The target is a PLAT/LH2 domain-containing protein from an unclassified Polyangium, and the sequence used here may be just one domain of it. Its binding site lies mostly on β-strands, with a short loop alongside. The binder is a nanobody (VHH), numbered sequentially along its chain rather than by an antibody convention. All the structures and effects described here are computed predictions, and none has been checked by experiment.

Target sequence: MARDYLISARTCSVEDADNDDSYIYLTINGSTGRLNNHHLHSPSRDDFETGATDVYRINAPNLGTIRNMIVRISGNDGWCFEWIKVTDVATGANWRVTYNAFIDGDSEWPPIVYCPLEGRHEGVCSAQ

Starting nanobody: QVQLVESGGGLVQPGGSLRLSCAASRSVSDFFFSGWYRQAPGKERESVASHFIGGSTIYADSVKGRFTISRDNAKNTVYLQMNSLKPEDTAVYYCTTFAIGGADFSWGQGTQVTVSS

The predicted pose of the binder on its target:
Amino acid sequence: MARDYLISARTCSVEDADNDDSYIYLTINGSTGRLNNHHLHSPSRDDFETGATDVYRINAPNLGTIRNMIVRISGNDGWCFEWIKVTDVATGANWRVTYNAFIDGDSEWPPIVYCPLEGRHEGVCSAQ
Amino acid sequence: QVQLVESGGGLVQPGGSLRLSCAASRSVSDFFFSGWYRQAPGKERESVASHFIGGSTIYADSVKGRFTISRDNAKNTVYLQMNSLKPEDTAVYYCTTFAIGGADFSWGQGTQVTVSS
Repeated sequence: MARDYLISARTCSVEDADNDDSYIYLTINGSTGRLNNHHLHSPSRDDFETGATDVYRINAPNLGTIRNMIVRISGNDGWCFEWIKVTDVATGANWRVTYNAFIDGDSEWPPIVYCPLEGRHEGVCSAQ
Repeated sequence: QVQLVESGGGLVQPGGSLRLSCAASRSVSDFFFSGWYRQAPGKERESVASHFIGGSTIYADSVKGRFTISRDNAKNTVYLQMNSLKPEDTAVYYCTTFAIGGADFSWGQGTQVTVSS
């Protein structure tokens, strides 16, 4: 039932793209399961450096086909990301969402980026 | 992008051994993930062995105790040691990697393993 997924995320190469002081959370809604509000963090590495790609291993229920992803930021720092990709380790299947813009922290309005896929393997995100 | 070349396949009798090699165009010490997959005719591709950064490994139930994934950082090579081979292990074997700093998965042409008397 549980599966390993690789999540990779590309931080933009523009000035101030990196995220030092906020938490990034990812929700993945699949046809058969859900990863809810997962904290993207590596205890042994500096996450989300400008122009870098970070990779995370997660264990989750079988998500099936990915329907959408939701990105949330918490804290006072922004983050610019180009794309996030989810790869099912068991099959090598993957899904990629693209934003190429900032997600900004705001204590009055929690910033959320919605990334529909709707059965496709590529999608484009938008701010909410 | 990391370039990967698989080798070491061939024809072998049941009970025999083979070692597959996956030569990488960049240092394997940078790999977050290395994996061996196989695909038999008419079947979907399946994971055989996975090696994650930090040293943890995962094997398909059908190969546990018989196959071992390993790395040689000096040679930029990932290996699959396959022992006690069975006809059911017949397939094209592919390697793939994720590097720290972000290569996508890529699949080479693979290397054929045939276990037959």

The target's strands present Asp4, Leu6, Ser8, Arg10, Thr53, Val55, Arg57, Trp83, Lys85, Thr87 and Gly92, while the loop supplies Val89, Ala90 and Thr91. In the starting complex, the nanobody's Phe32 and Phe33 (CDR1) and Phe98 and Phe105 (CDR3) gather around target Leu6. CDR2 faces target Arg57, and Asp104 of CDR3 forms salt bridges with target Lys85 and Arg96. From the framework, Tyr37 and Ser47 hydrogen-bond to the backbone of target Val89 and Ala90, respectively.

Each step mutates the nanobody and compares the result with the incumbent, the best design up to that point. The starting sequence is the first incumbent.

Step 1 makes Phe52Leu in CDR2, and the modelled interface deteriorates. In the incumbent, the phenylalanine rests against target Asp4 and Arg57. With leucine there, the model cannot place the nanobody reliably, so there are no new contacts to read. An aromatic face can lie along an arginine side chain in a way that a branched aliphatic group cannot, which may be what is lost. Phe52 stays.

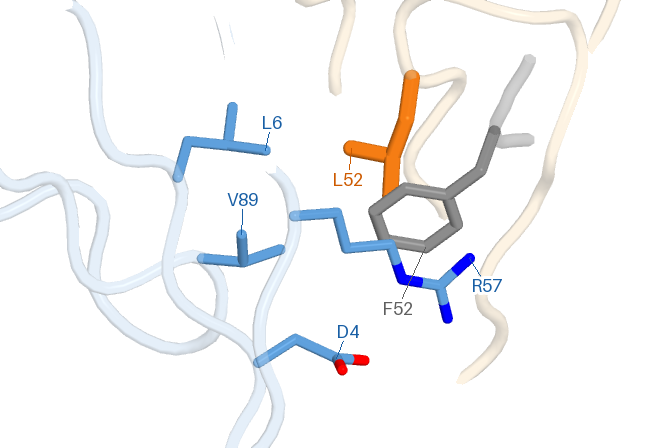
Phe52Leu beside target Asp4, Leu6, Arg57 and Val89, with the old side chain in gray, the new one in orange and the target's residues in blue. These views use one predicted model apiece and draw its polar contacts as dashes; the text counts only contacts that most of the models share.

Step 2 tries Ser56Phe, also in CDR2, which is predicted to weaken binding. The serine hydrogen-bonds to target Arg57, whereas the mutant has no dependable binding geometry. Phenylalanine adds bulk and cannot accept that hydrogen bond, so the likely reading is that this position prefers a polar partner for the arginine. The mutation is dropped.

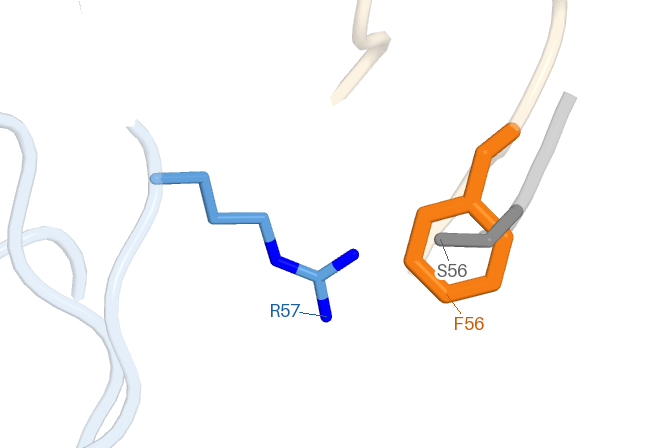
Ser56Phe shown with target Arg57.

Step 3 introduces Phe52Ile, and by the model the nanobody is less likely to bind. The ring that lay against target Asp4 and Arg57 is gone, and the placement of the complex again becomes uncertain. Isoleucine and leucine differ in branching but fare alike, suggesting that hydrophobicity alone does not satisfy this charged part of the target. The starting design remains the incumbent.

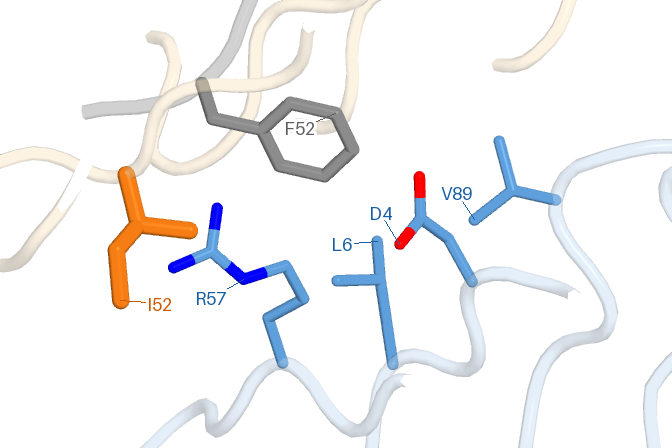
Phe52Ile among target Asp4, Leu6, Arg57 and Val89.

In step 4, Ser56Asp improves the modelled interface. The serine's hydrogen bond to target Arg57 gives way to a salt bridge, and in CDR3, Asp104 now also packs against target Lys85. A carboxylate matches the arginine's guanidinium group in both charge and hydrogen-bonding geometry, which plausibly explains why aspartate helps where phenylalanine did not. Asp56 is carried forward.

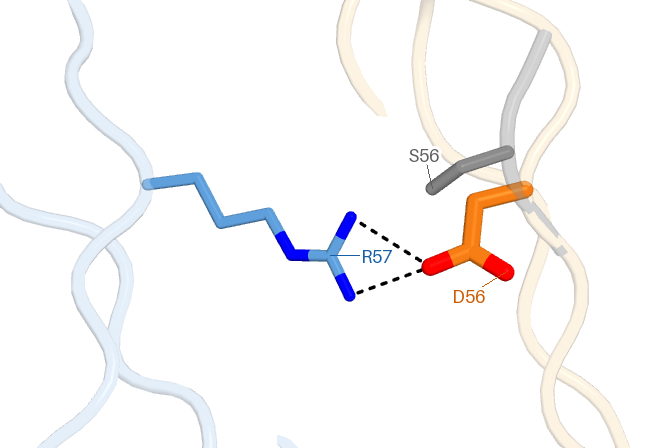
Ser56Asp next to target Arg57.

Step 5 makes Phe33Leu in CDR1 and is predicted to strengthen binding greatly. The phenylalanine touched target Leu6 and Val89, while the leucine keeps only Val89, but the surrounding interface shifts. The nanobody's Ile58 reaches target Asp4, Gly102 makes a backbone hydrogen bond to target Ser8, and Ala103 settles against target Trp83. Meanwhile, its Tyr37, Asp104 and Trp107 give up their packing with target Thr91, Lys85 and Gly92, respectively.

The gain is therefore hard to explain from the leucine's own contacts. One interpretation is that a smaller side chain relieves crowding among the nanobody's aromatic residues and lets CDR3 sit better on the strands. Leu33 joins Asp56 in the incumbent.

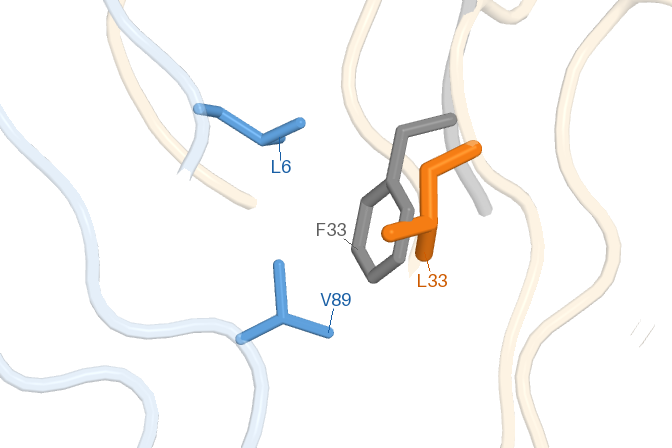
Phe33Leu with target Leu6 and Val89.

Step 6 combines Phe52Asp in CDR2 with Gly102Asn in CDR3, and the pair makes binding more likely, by the model. Phe52 had been lying against target Asp4, Arg57 and Val89. Asp52 instead forms a salt bridge with Arg57, while Asp56 loses its own. Asn102 only grazes target Trp83 and Lys85, and the glycine's backbone bond to Ser8 is gone.

Elsewhere, the nanobody's Leu33 now reaches target Leu6, Phe98 extends to target Thr87, Ile58 moves from target Asp4 to Arg57, and Phe32 leaves target Tyr56. The new charge pairing makes chemical sense, but it replaces an existing one, and this step cannot apportion the gain between the two mutations. Both enter the incumbent.

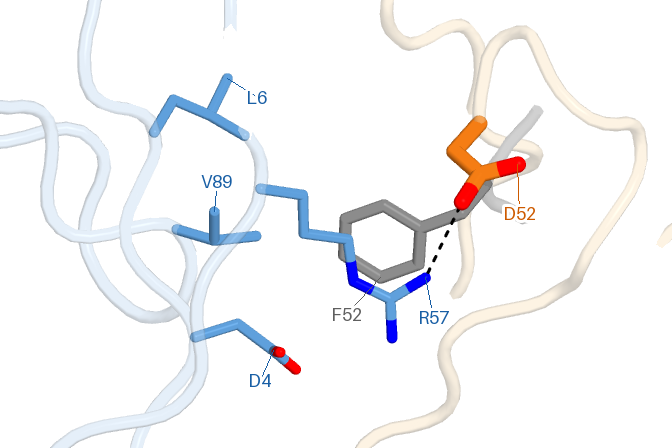
Phe52Asp with target Asp4, Leu6, Arg57 and Val89 drawn around it.

With Phe105Leu in CDR3, step 7, the modelled interface deteriorates sharply. The phenylalanine covers target Thr87 and Gly92, whereas the leucine contacts Thr87 and Val89. The nanobody's Leu33 also comes away from target Leu6 and Val89, and a restored salt bridge between Asp104 and target Lys85 does not compensate. A broad ring probably suits the flat surface over a glycine, while leucine may intrude on the space that Leu33 uses. Phe105 is retained.

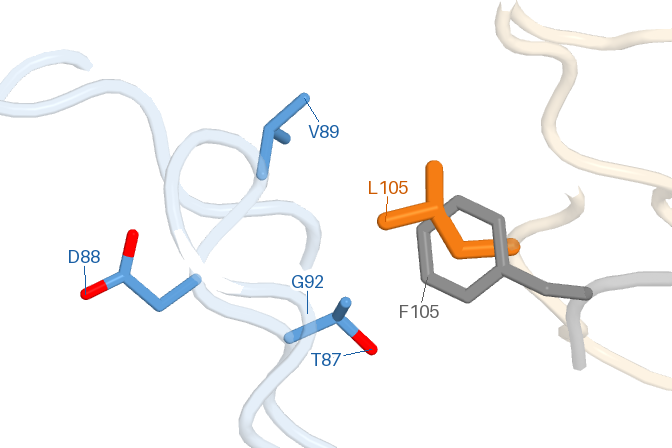
Phe105Leu near target Thr87, Asp88, Val89 and Gly92.

Step 8 tests Ile100Trp in CDR3, which is predicted to weaken binding substantially. Isoleucine fits against target Thr53 and Val55, but tryptophan, for all its size, touches only Val55. Both target residues are short and β-branched, and a compact aliphatic side chain seems to match them better than a large, rigid ring system. The incumbent keeps Ile100.

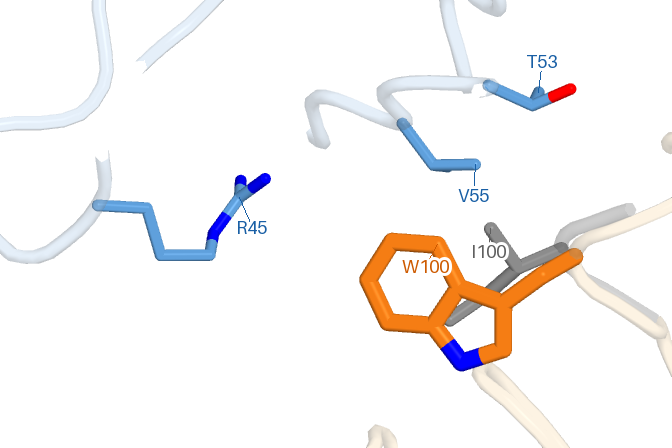
Ile100Trp shown with target Arg45, Thr53 and Val55.

Step 9 makes the reversion Asp52Phe, and predicted binding is essentially unchanged. The ring packs against target Arg57, and Asp56 resumes the salt bridge that Asp52 had made. The nanobody's Ile58 returns from target Arg57 to Asp4, while Leu33 loses target Leu6 and Ile100 loses target Thr53.

Arg57 thus appears about equally well served by Asp52 or by Phe52 with Asp56 supplying the charge. Since undoing Phe52Asp costs so little, Gly102Asn may have contributed to the gain in step 6, although its slight contacts do not show how. The incumbent stands, with Asp52.

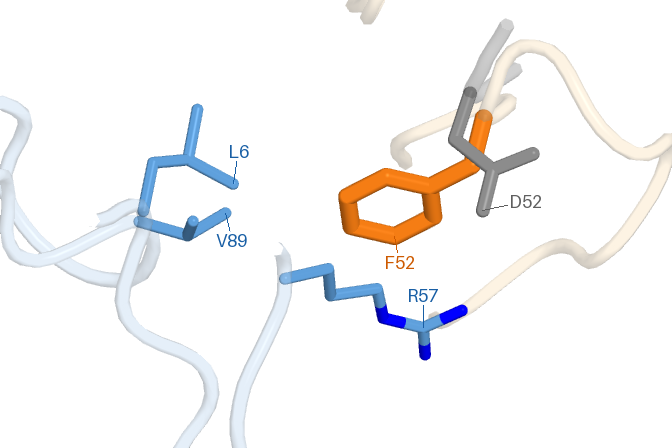
Asp52Phe beside target Leu6, Arg57 and Val89.

Step 10 brings Phe98Asn into CDR3, leaving the nanobody much less likely to bind, by the model. Phe98 spans target Leu6, Val55 and Thr87 in the middle of the site, and the mutant yields no trustworthy complex. A small polar amide is presumably a poor cover for this largely nonpolar surface. The mutation is not kept.

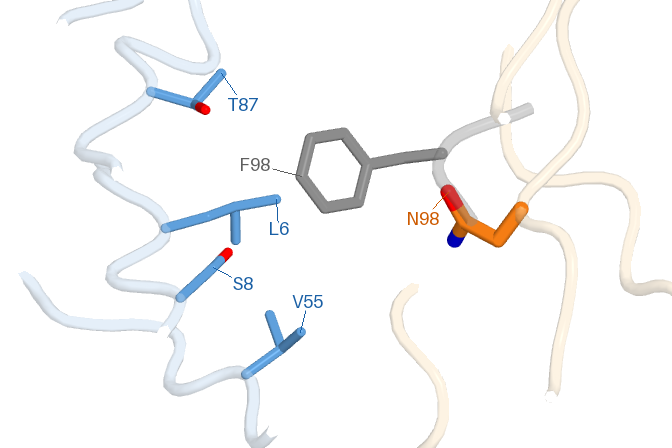
Phe98Asn, laid onto the incumbent's pose, with target Leu6, Ser8, Val55 and Thr87.

In step 11, Phe32Trp in CDR1 leaves the modelled interface about as good as before. Tryptophan contacts the same target residues as phenylalanine: Leu6, Val55 and Arg57. The nanobody's Leu33 loses target Val89 and Phe98 loses target Val55, while framework Glu44 picks up target Thr91. There seems to be room for a larger aromatic here, though any benefit may be offset by the disturbance to its neighbours. Phe32 remains in the incumbent.

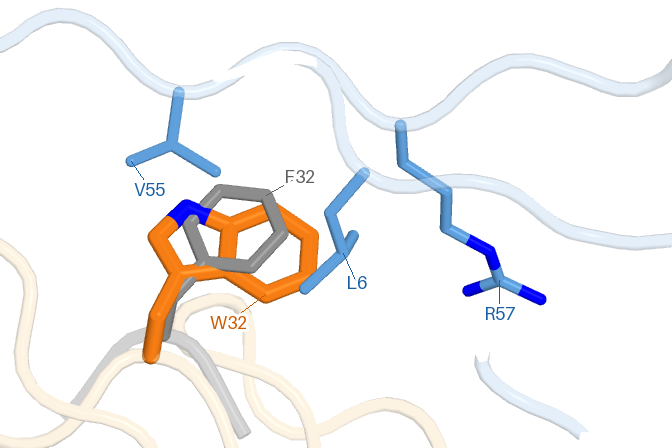
Phe32Trp against target Leu6, Val55 and Arg57.

Step 12 pairs Asp52Ala in CDR2 with Ala103Ser in CDR3, and together they are predicted to weaken binding severely. In the incumbent, Asp52 pairs with target Arg57, while Ala103 nestles against target Trp83 and hydrogen-bonds through its backbone to target Lys85. The model finds no convincing arrangement for the double mutant. Alanine offers the arginine neither a charge nor a ring, and serine puts a hydroxyl into a nonpolar contact. Either could be responsible, and neither is carried forward.

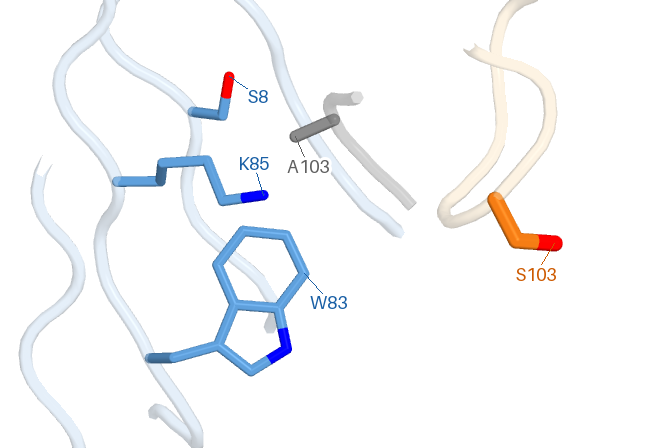
Ala103Ser, superimposed on the incumbent's pose, with target Ser8, Trp83 and Lys85.

Step 13 tries Phe98Thr, and the modelled interface deteriorates markedly. With the ring removed from target Leu6, Val55 and Thr87, the nanobody's position is no longer well defined. Threonine has a methyl group and suits β-strands, but it is probably too short to span these residues. Phe98 stays in place.

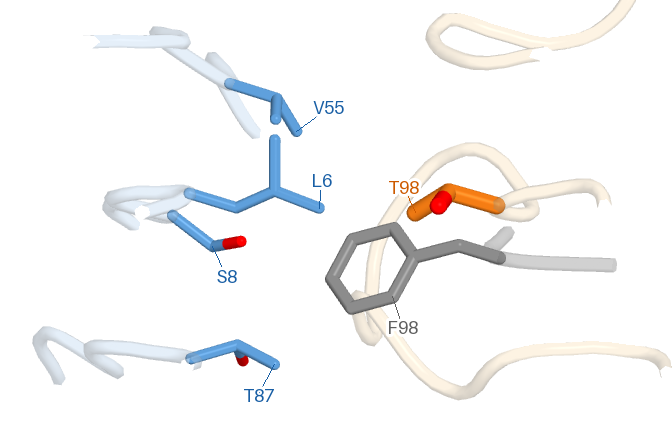
Phe98Thr among target Leu6, Ser8, Val55 and Thr87.

Step 14 makes Phe32Tyr in CDR1 and Ile100Phe in CDR3, a combination that is far less likely to bind, by the model. Tyr32 holds on to target Leu6 and Val55 but loses Arg57, and Phe100 keeps target Val55 but loses Thr53. The nanobody's Leu33 also parts from target Val89, while Glu44 gains target Thr91. The pattern at position 100 echoes the tryptophan in step 8, which makes that ring a reasonable suspect, but the tyrosine's hydroxyl could also carry a cost. Both mutations are discarded.

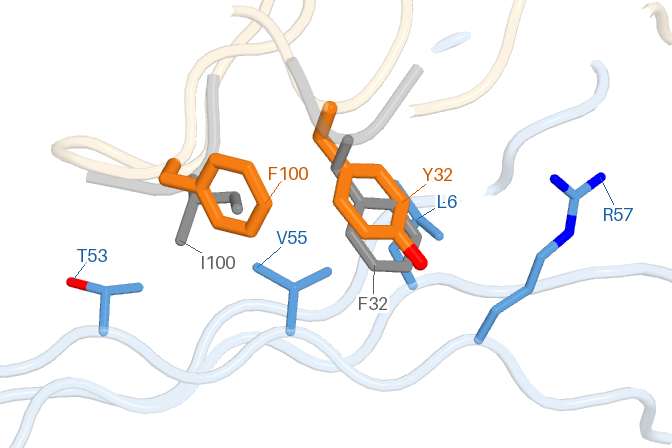
Phe32Tyr and Ile100Phe with target Leu6, Thr53, Val55 and Arg57.

In step 15, Leu33Phe in CDR1 and Ile100Arg in CDR3 are together predicted to weaken binding considerably. The incumbent has Leu33 on target Leu6 and Val89, and Ile100 on target Thr53 and Val55, whereas the mutant cannot be positioned with confidence. Phe33 undoes the favorable change of step 5, and Arg100 puts a long, charged side chain where a compact nonpolar one sat. Both could plausibly hurt, and their shares cannot be separated. The incumbent is unchanged.

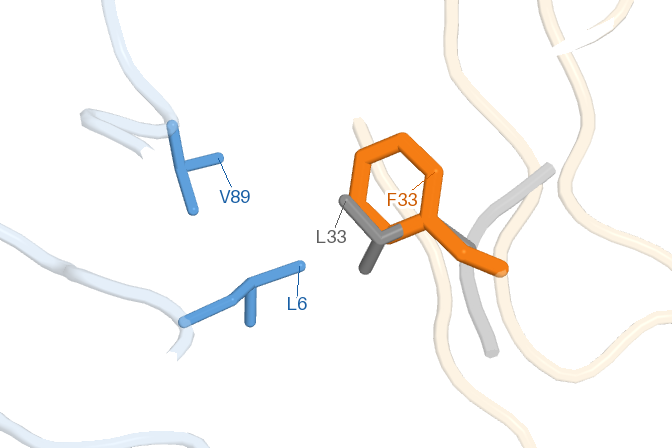
Leu33Phe, overlaid on the incumbent's pose, with target Leu6 and Val89.

Step 16 introduces Ala103Met, and the modelled interface deteriorates badly. Alanine's methyl group sits against target Trp83 while its backbone bonds to target Lys85, and no reliable complex emerges with methionine. Because methionine is also nonpolar, size is the likelier problem: a long side chain may hold CDR3 too far from the strand for the backbone bond to form. Ala103 is kept.

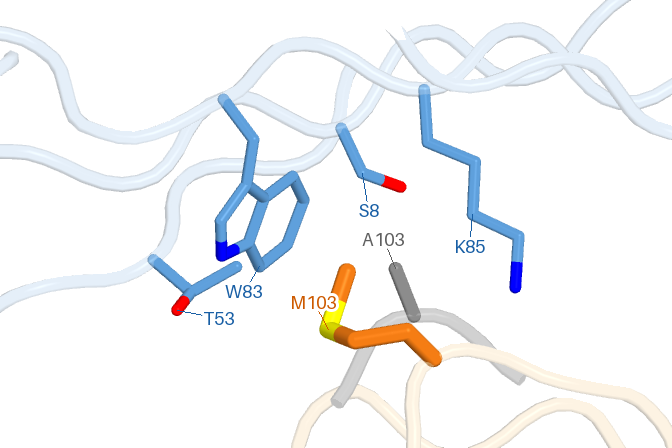
Ala103Met near target Ser8, Thr53, Trp83 and Lys85.

Step 17 tests Phe98Lys, which by the model makes binding much less likely. The phenylalanine's packing across target Leu6, Val55 and Thr87 is replaced by no credible arrangement. Lysine has length, but it is narrow and flexible, and it would probably bury a positive charge against a nonpolar patch. The incumbent retains Phe98.

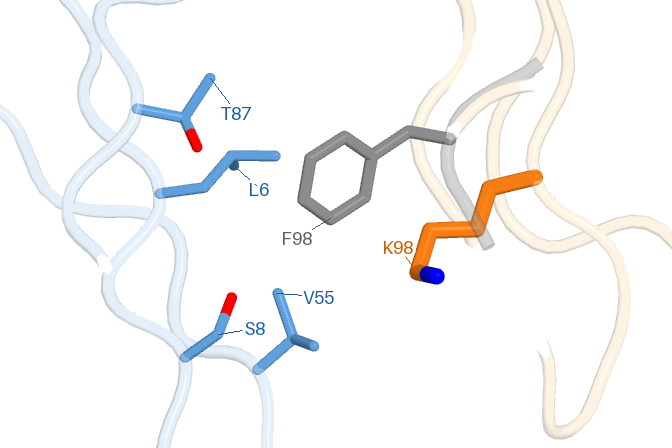
Phe98Lys, placed on the incumbent's pose, with target Leu6, Ser8, Val55 and Thr87.

In step 18, Phe98Gly is predicted to weaken binding greatly. No side chain remains to cover target Leu6, Val55 and Thr87, and the model again fails to settle on a complex. Glycine adds no charge or polar side chain, so losing the ring may be enough to explain all the results at this position, although extra backbone flexibility could contribute here. The mutation is set aside.

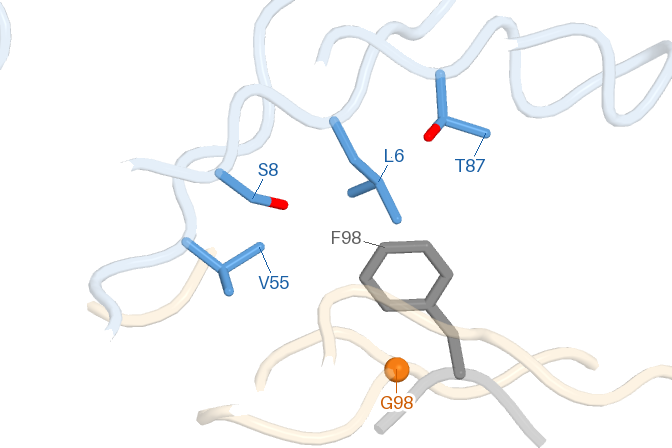
Phe98Gly shown with target Leu6, Ser8, Val55 and Thr87.

The best design overall is the one reached in step 6, carrying Phe33Leu, Phe52Asp, Ser56Asp and Gly102Asn. It is predicted to bind far better than the starting nanobody, and the model is confident of its interface.

Final nanobody: QVQLVESGGGLVQPGGSLRLSCAASRSVSDFFLSGWYRQAPGKERESVASHDIGGDTIYADSVKGRFTISRDNAKNTVYLQMNSLKPEDTAVYYCTTFAIGNADFSWGQGTQVTVSS

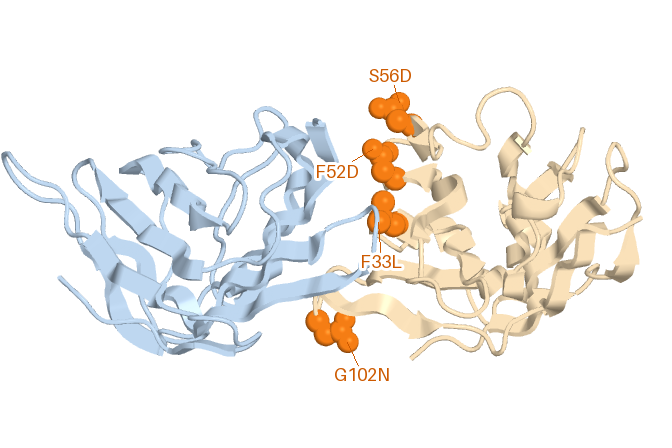
The whole final complex, with the target in pale blue, the nanobody in pale orange and the side chains that differ from the start as orange spheres.

For this target, the predictions favor a closely fitted nonpolar cover over Leu6, Val55, Thr87 and Val89. On the nanobody, that means Phe98 at the centre, Phe105 over target Thr87 and Gly92, and phenylalanine or tryptophan at position 32. Beside these rings, smaller side chains do best: leucine at 33, isoleucine at 100 against target Thr53 and Val55, and alanine at 103 against target Trp83.

Around that core, the predictions favor an aspartate in CDR2 to pair with target Arg57, either at position 52 or at 56 with a phenylalanine at 52. The final model also has hydrogen bonds from the backbone of nanobody Gly101 and Ala103 to target Thr53 and Lys85, and from framework Tyr37 and Ser47 to the target's loop at Val89 and Ala90. Of these nanobody positions, only 103 was varied.

The changes to avoid, by the model, are small, polar or charged residues at 98, leucine at 105, added bulk at 100 or 103, leucine or isoleucine at 52, and phenylalanine at 33 or 56.